# A nanobody against an HPr phosphocarrier

A histidine, the residue on which HPr proteins carry a phosphoryl group, sits in a loop at the edge of this site, beside an arginine and a stretch of hydrophobic helix. The target is an HPr-family phosphocarrier from Desulfovibrionales, and the binder is a nanobody. Every structure and outcome here is a computed prediction, untested by experiment.

Target sequence: MGEVQEKVIRVGNSLGLHARPAGKISQEAQRYAASITVHSCDMEADAKSILDLLSLAAPQGTELTLRAQGPDAGDAITGVSKLFEDMFGEDR

Starting nanobody: QVQLVESGGGLVQAGGSLRLSCAASGYIRSIYMMGWFRQAPGKEREGVAAMDGDEGIPLYADSVKGRFTISRDKGKNTVYLQMDSLKPEDTATYYCAADIEDYRGEEKMHWGQGTQVTVSS

Predicted complex (target, then binder):
């Protein structure tokens, strides 16, 4: 269908992936038609699901792989990864 | 400081019901989300249900929709999970979790110690 794209990202904010970052990721991911998943070792989460994202329990410093597949996968990778780069708008 | 205490777990036959509760206590300014997660031995932790602090719509995992109901006691820092039509695959340790802002403005997830739910066939 669409091409698979991947990007390694890191949880940079000191508080990790708590509800507010998870909500921002889900809201951004839902803008795209692509399927978007976040991978941590043997775990994966649907980036469009707050519950899935929270289940990762990812603290600061966690390296994750963002994977998107679909017609807008490139835009999805760019949009979601920017949230990580901006530390979800948190000062630390 | 902040504590989450789960209760209501136990052993029940398939088709039965249980009600879990979780109370948050301590130095809490705001609770932005409370919810339930579960983990069976050898499996990934998964989200079950969650509810926003004030005006949120309940969220459910597909595997529990129609069977589980999350609710919150208005004015209390307590969340409930009514589990009906239980199946053996619901067997897991159930954890309460909440995204809590403490009095210093630090917002983070807090997790309970978990309560065991075992559903026998």
């Amino acid at each position: 269908m669409g091409e698979v794209q991947e990007k390694v990202i890191r949880v940079g904010n000191s508080l990790g992936l708590h509800a507010r970052p998870a909500g921002k990721i889900s809201q951004e991911a839902q803008r795209y038609a692509a399927s978007i998943t976040v991978h941590s070792c043997d775990m994966e989460a649907d980036a469009k699901s707050i519950l899935d994202l929270l289940s990762l329990a990812a603290p600061q410093g966690t390296e994750l792989t963002l994977r998107a597949q679909g017609p807008d996968a490139g835009d999805a990778i760019t949009g979601v990864s920017k949230l990580f780069e901006d530390m979800f708008g948190e000062d630390r | 400081q902040v504590q989450l205490v789960e209760s209501g777990g136990g052993l029940v036959q398939a088709g039965g019901s249980l009600r879990l509760s979780c109370a948050a206590s301590g130095y809490i300014r705001s609770i932005y989300m409370m919810g339930w997660f579960r983990q069976a031995p050898g499996k990934e932790r998964e989200g079950v249900a969650a509810m926003d602090g004030d005006e949120g719509i309940p969220l459910y995992a597909d595997s529990v929709k129609g069977r589980f109901t999350i609710s919150r006691d208005k004015g209390k820092n307590t969340v409930y999970l009514q589990m009906d039509s239980l199946k053996p695959e619901d067997t897991a340790t159930y954890y309460c979790a909440a995204d809590i802002e403490d009095y210093r403005g630090e917002e983070k997830m807090h997790w309970g110690q978990g309560t065991q739910v075992t559903v026998s066939s």

Numbering is sequential along each chain, not by an antibody scheme. All substitutions are in the binder, and each mutant is built on and compared with the incumbent, the best design so far.

## A50→I/E106→N

Would this mutant be preferred over the incumbent for engaging the target?

Result: No; neither is predicted to bind better. In CDR2, isoleucine fills out against target I50 and L51, where alanine only grazed L51. In CDR3, asparagine nearly lets go of target L15. The changes may cancel, or both may matter little.

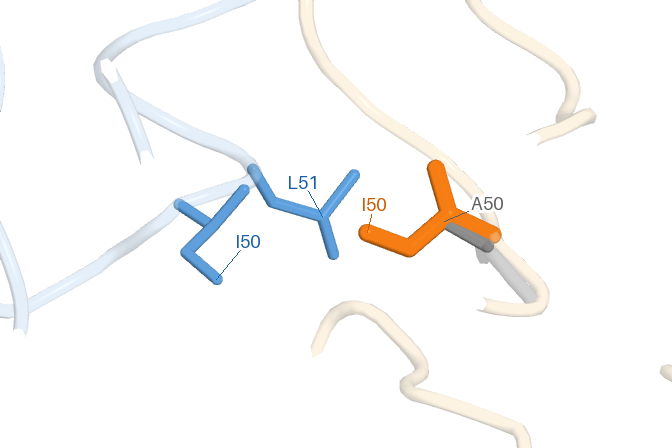
A50→I beside target I50 and L51, with the old side chain gray, the new one orange and target residues blue. Here and below, any dashes link polar atoms that lie close in one sampled model; some don't hold up in repeat predictions, and the text doesn't count them.

## D99→T/E106→I

Should this be considered a gain-of-binding mutant?

Result: No, it is predicted to lose binding. D99, in CDR3, hydrogen-bonds to target H18 and the backbone of A19, while E106 rests on target L15. The mutant cannot be placed reliably, and either substitution could be responsible.

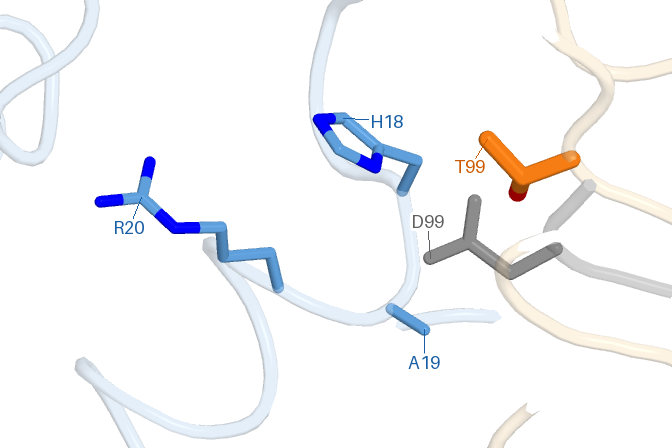
D99→T near target H18, A19 and R20.

## M33→V/D99→F

How would we characterise the effect on binding?

Result: Unfavourable; predicted binding suffers. Valine shortens a CDR1 side chain lying on target A19 and I50, and phenylalanine cannot accept the aspartate's hydrogen bonds. With no dependable pose, their effects stay entangled.

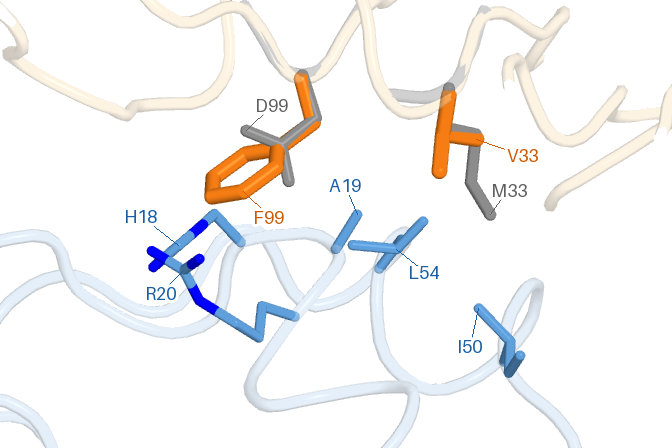
M33→V/D99→F laid onto the earlier pose, near target H18, A19, I50 and L54.

## E106→A/E107→K

Does this pair strengthen or weaken the complex?

Result: It weakens the modelled complex, whose arrangement becomes uncertain. E107, in CDR3, forms a salt bridge with target R20, so lysine plausibly turns attraction into repulsion. Alanine also trims the side chain touching target L15.

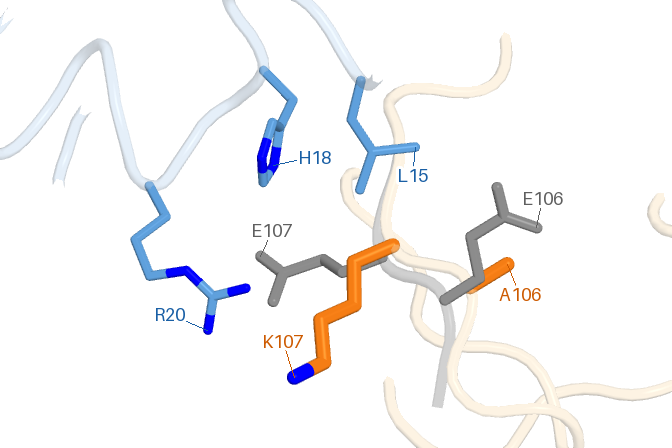
E106→A/E107→K laid onto the earlier pose, near target L15, H18 and R20.

## D99→L

What consequence does this substitution have for binding?

Result: Binding is expected to become weaker, and no convincing pose emerges. Leucine is close to aspartate in size but has no acceptor for target H18 or the A19 backbone. This lone change suggests that the carboxylate matters.

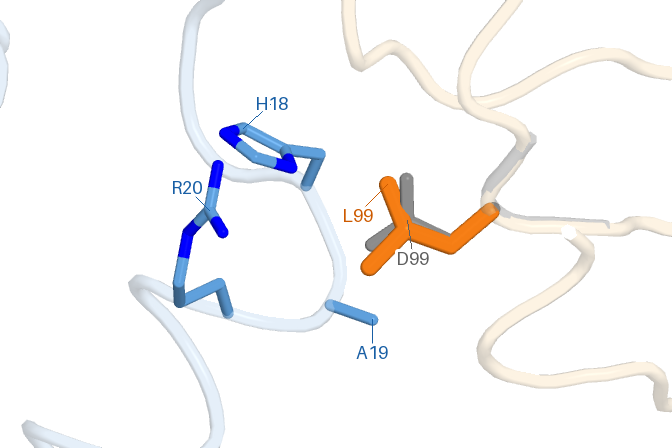
D99→L laid onto the earlier pose, near target H18, A19 and R20.

## S30→K/D99→E

Would this mutant be preferred over the incumbent?

Result: No; predicted binding is about the same. Glutamate keeps the aspartate's contacts and also reaches the backbone of target R20, without evident benefit here. Position 30, in CDR1, makes no lasting contact as serine or lysine.

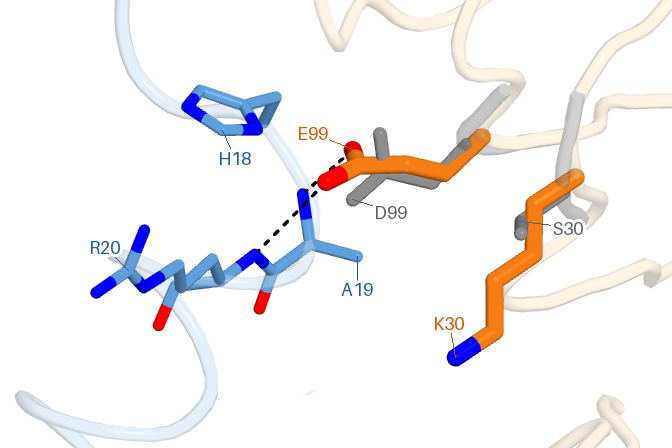
S30→K/D99→E, with target H18, A19 and R20.

## D99→G/E107→Q

Does this count as a gain-of-binding mutant?

Result: No, it loses binding in the prediction. Glycine removes the side chain bonded to target H18, and glutamine neutralises the partner of target R20. Either loss could explain why the pose is left in doubt.

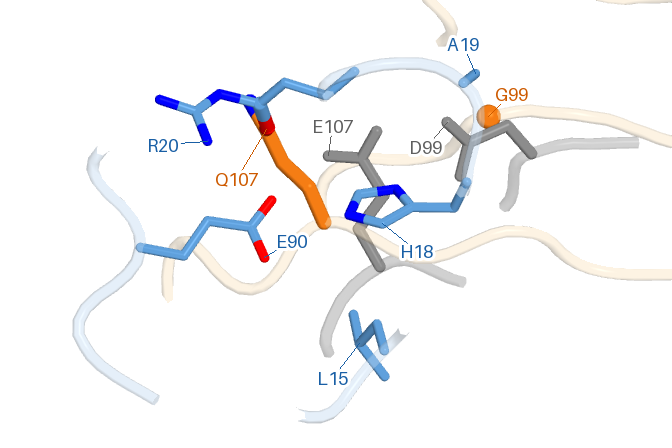
D99→G/E107→Q near target H18, A19 and R20.

## A50→G

How would we describe the effect on binding?

Result: Neutral; computed binding is essentially unaltered. Glycine, like alanine, only brushes target L51, while binder M33 gains contact with target L54. Binder position 50 appears tolerant, and the starting design remains the incumbent.

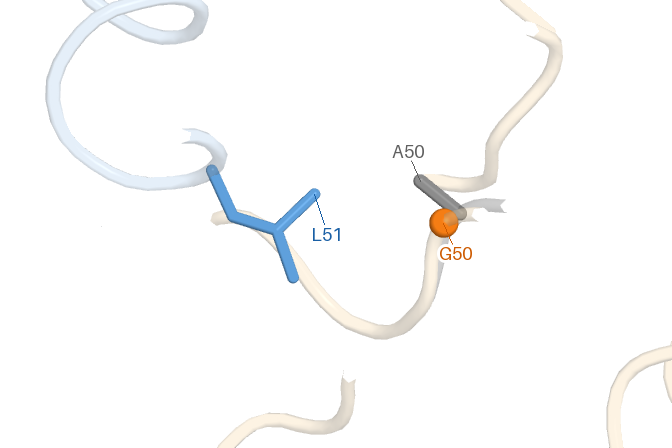
A50→G beside target L51.

## D52→Y/M109→F

Do these substitutions strengthen or weaken the complex?

Result: They greatly strengthen the modelled complex, and this mutant becomes the incumbent. Binder D52, in CDR2, had no stable partner, whereas tyrosine lies against target A19 and I50 and hydrogen-bonds to the A19 backbone. In CDR3, phenylalanine takes over methionine's contacts with target H18 and L54.

Elsewhere, binder Y32 meets target A19, binder L59 meets target L51, and the backbone of framework G47 bonds to target S55. The rings probably cover the hydrophobic surface more fully, though neither can be credited alone.

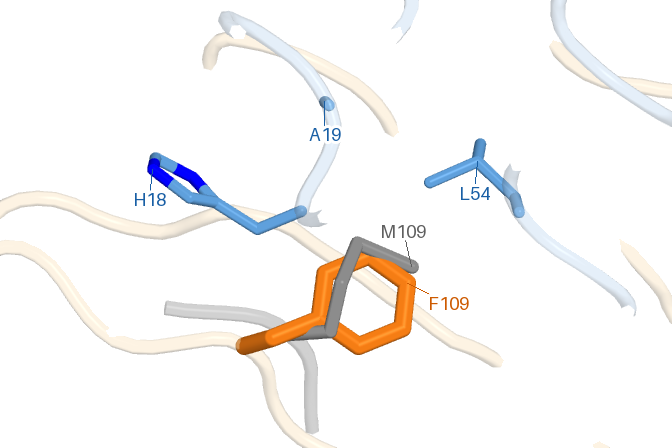
M109→F beside target H18, A19 and L54.

## Y52→F/L59→W

What consequence does this pair have for binding?

Result: Predicted binding becomes much weaker, with no trustworthy pose. Phenylalanine lacks the hydroxyl that presumably bonds to the target A19 backbone. Tryptophan may be too bulky where CDR2's L59 fits against target I50 and L51. Either could be the cause.

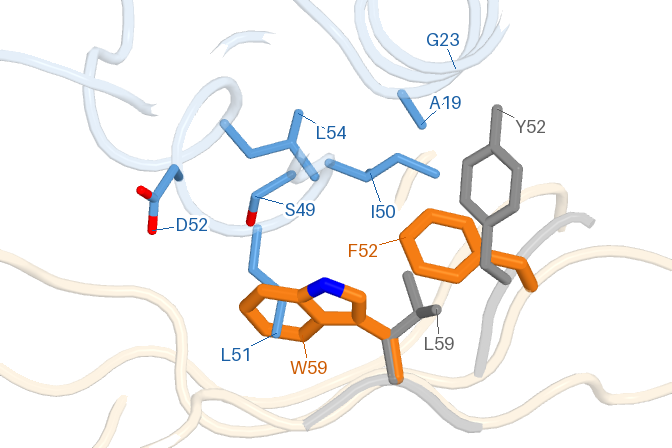
Y52→F/L59→W laid onto the earlier pose, near target A19, I50 and L51.

## D99→E

Would this mutant be preferred over the incumbent?

Result: Yes, it is predicted to bind better and is carried forward. The longer side chain keeps its hydrogen bonds to target H18 and the A19 backbone and adds the R20 backbone. Backbone NH groups at the start of a helix suit a carboxylate well. The same contacts brought no gain alongside S30→K in the starting design, so context seems to matter.

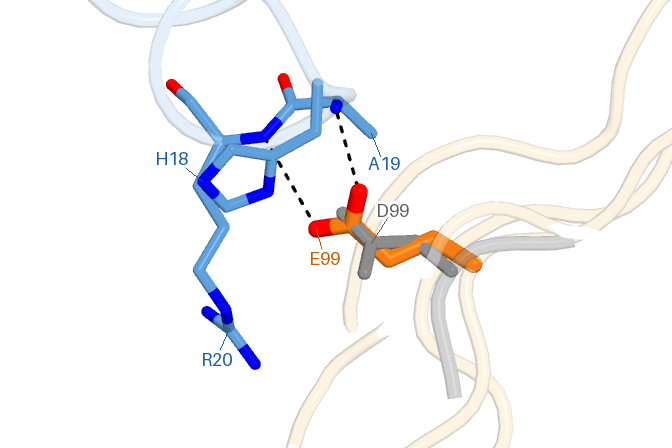
D99→E beside target H18, A19 and R20.

## E107→I

Should this be considered a gain-of-binding mutant?

Result: No, it suffers a large predicted loss. Isoleucine gives up the salt bridge with target R20 and settles on target L15. Binder Y32 also loses target A19 and R20, and framework E44 loses target M43. The charge pair may steady contacts beyond its own.

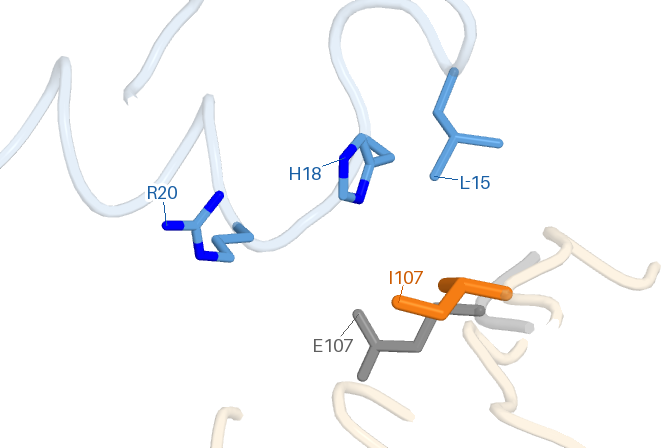
E107→I near target L15, H18 and R20.

## Y52→M/E107→Q

How would we characterise the effect on binding?

Result: Strongly unfavourable; modelled binding falls sharply. Methionine scarcely reaches target A19 and I50, and glutamine leaves target R20 for faint contact with L15 and H18. Binder Y32 and M33 also slip off target A19. The ring and the charge go together, so their shares are unknown.

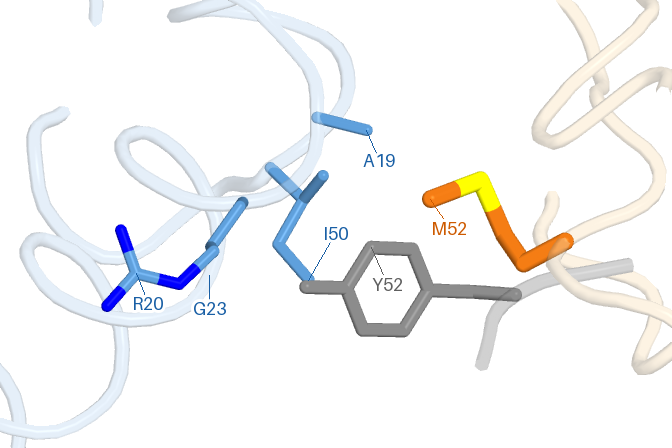
Y52→M beside target A19, R20, G23 and I50.

## F109→Y

Does this substitution strengthen or weaken the complex?

Result: It weakens the predicted complex. Phenylalanine sits firmly on target L54, but tyrosine only skims it, and binder E99 loses its bond to the target R20 backbone. The added hydroxyl probably fits poorly in this largely nonpolar spot.

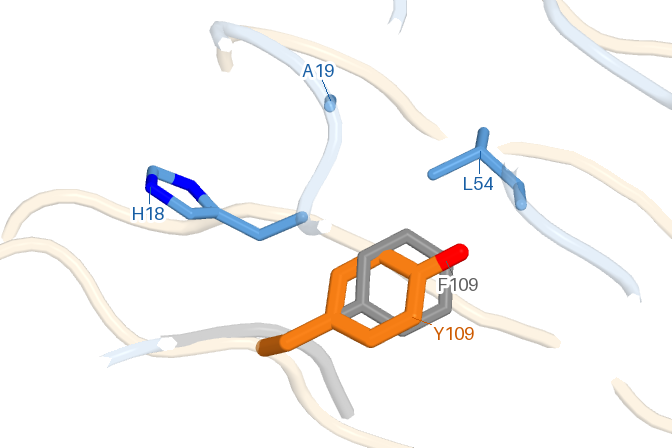
F109→Y beside target H18, A19 and L54.

## Y32→R/E99→R

What follows for binding from this pair?

Result: Binding is expected to become far weaker, and the binder finds no credible placement. CDR1 loses a ring lying on target A19 and R20, and CDR3 loses the acceptor for target H18. Both arginines would bring positive charge near target R20, a likely source of repulsion.

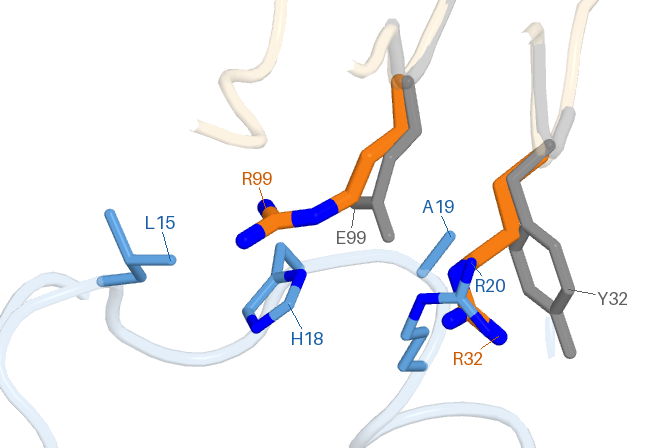
Y32→R/E99→R laid onto the earlier pose, near target H18, A19 and R20.

## M33→F/L59→I

Would this mutant be preferred over the incumbent?

Result: Yes, it is predicted to bind better and takes over as incumbent. Phenylalanine keeps methionine's contacts with target A19 and L54 and adds L51, while isoleucine holds target L51 but releases I50. Fuller hydrophobic packing may explain the gain, though neither substitution is isolated. Binder Y52 loses its packing and hydrogen bond at target A19, so that bond appears dispensable here.

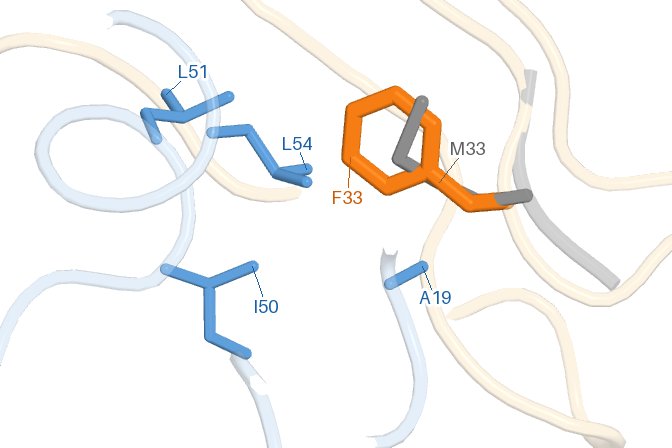
M33→F beside target A19, I50, L51 and L54.

## I59→V/E107→G

Does this qualify as a gain-of-binding mutant?

Result: No, it is predicted to lose binding. Valine touches target I50 as well as L51, but glycine abandons the salt bridge with target R20, and framework F37 and G47 lose target S55. New contacts, including a salt bridge from binder E106 to target R92, do not compensate. The missing charge at 107 is the likelier cause, given E107→I.

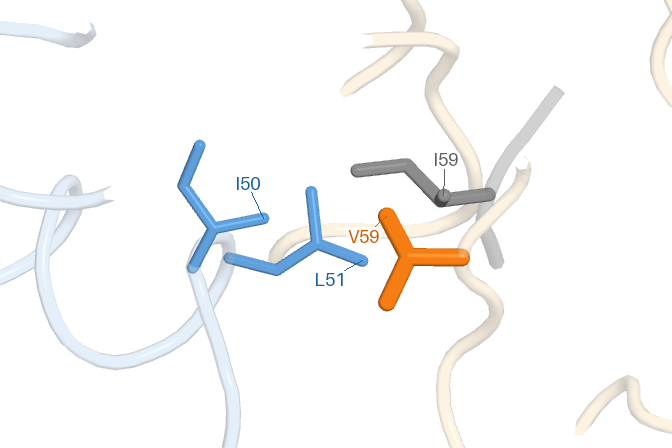
I59→V beside target I50 and L51.

## E107→D

How would we describe the effect on binding?

Result: Neutral; predicted binding is about the same, and the incumbent stays. Aspartate preserves the salt bridge with target R20, suggesting that charge matters more than length. Its backbone gains a hydrogen bond to target H18, perhaps offset by binder E44 approaching the like-charged target D42.

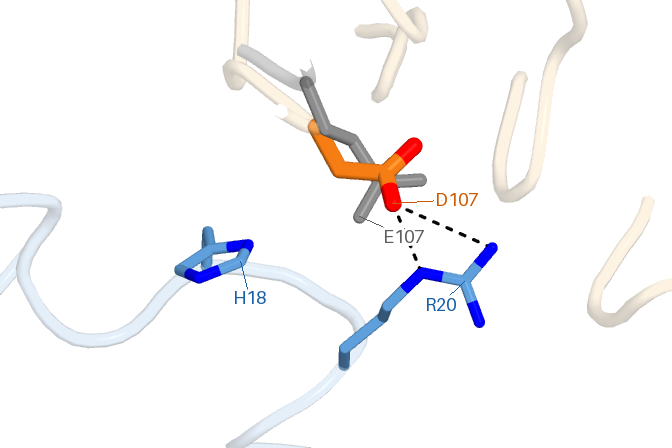
E107→D beside target H18 and R20.

## The final design

The best design overall carries M33→F/D52→Y/L59→I/D99→E/M109→F. It is predicted to bind far better than the start, with a confidently modelled interface.

Final nanobody: QVQLVESGGGLVQAGGSLRLSCAASGYIRSIYFMGWFRQAPGKEREGVAAMYGDEGIPIYADSVKGRFTISRDKGKNTVYLQMDSLKPEDTATYYCAAEIEDYRGEEKFHWGQGTQVTVSS

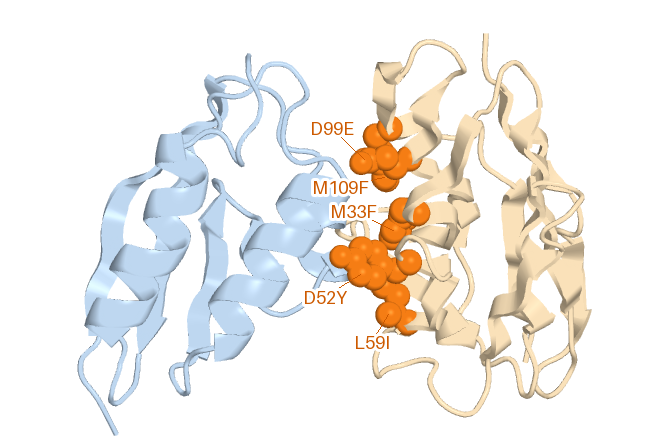
The final complex, with the target pale blue, the binder pale orange and side chains that differ from the start as orange spheres.

## What this target wants

The predictions favour acidic side chains at the target's polar edge. Binder position 99 accepts hydrogen bonds from target H18 and the A19 and R20 backbone, with glutamate preferred in the improved design. Position 107 pairs with target R20 as either glutamate or aspartate. Every mutant lacking either acid fares worse.

Over the target's hydrophobic A19, I50, L51 and L54, the predictions favour aromatic rings at binder Y32, F33, Y52 and F109, with a compact aliphatic residue at 59, although most of these are tested only in pairs. Framework F37, R45 and G47 meet target S55, and E44 rests on target M43. Binder positions 30 and 50 appear tolerant.

The models argue against neutral or positive residues at 99 and 107, a hydroxyl on the ring at 109 and, less certainly, tryptophan at 59 or the loss of tyrosine at 52.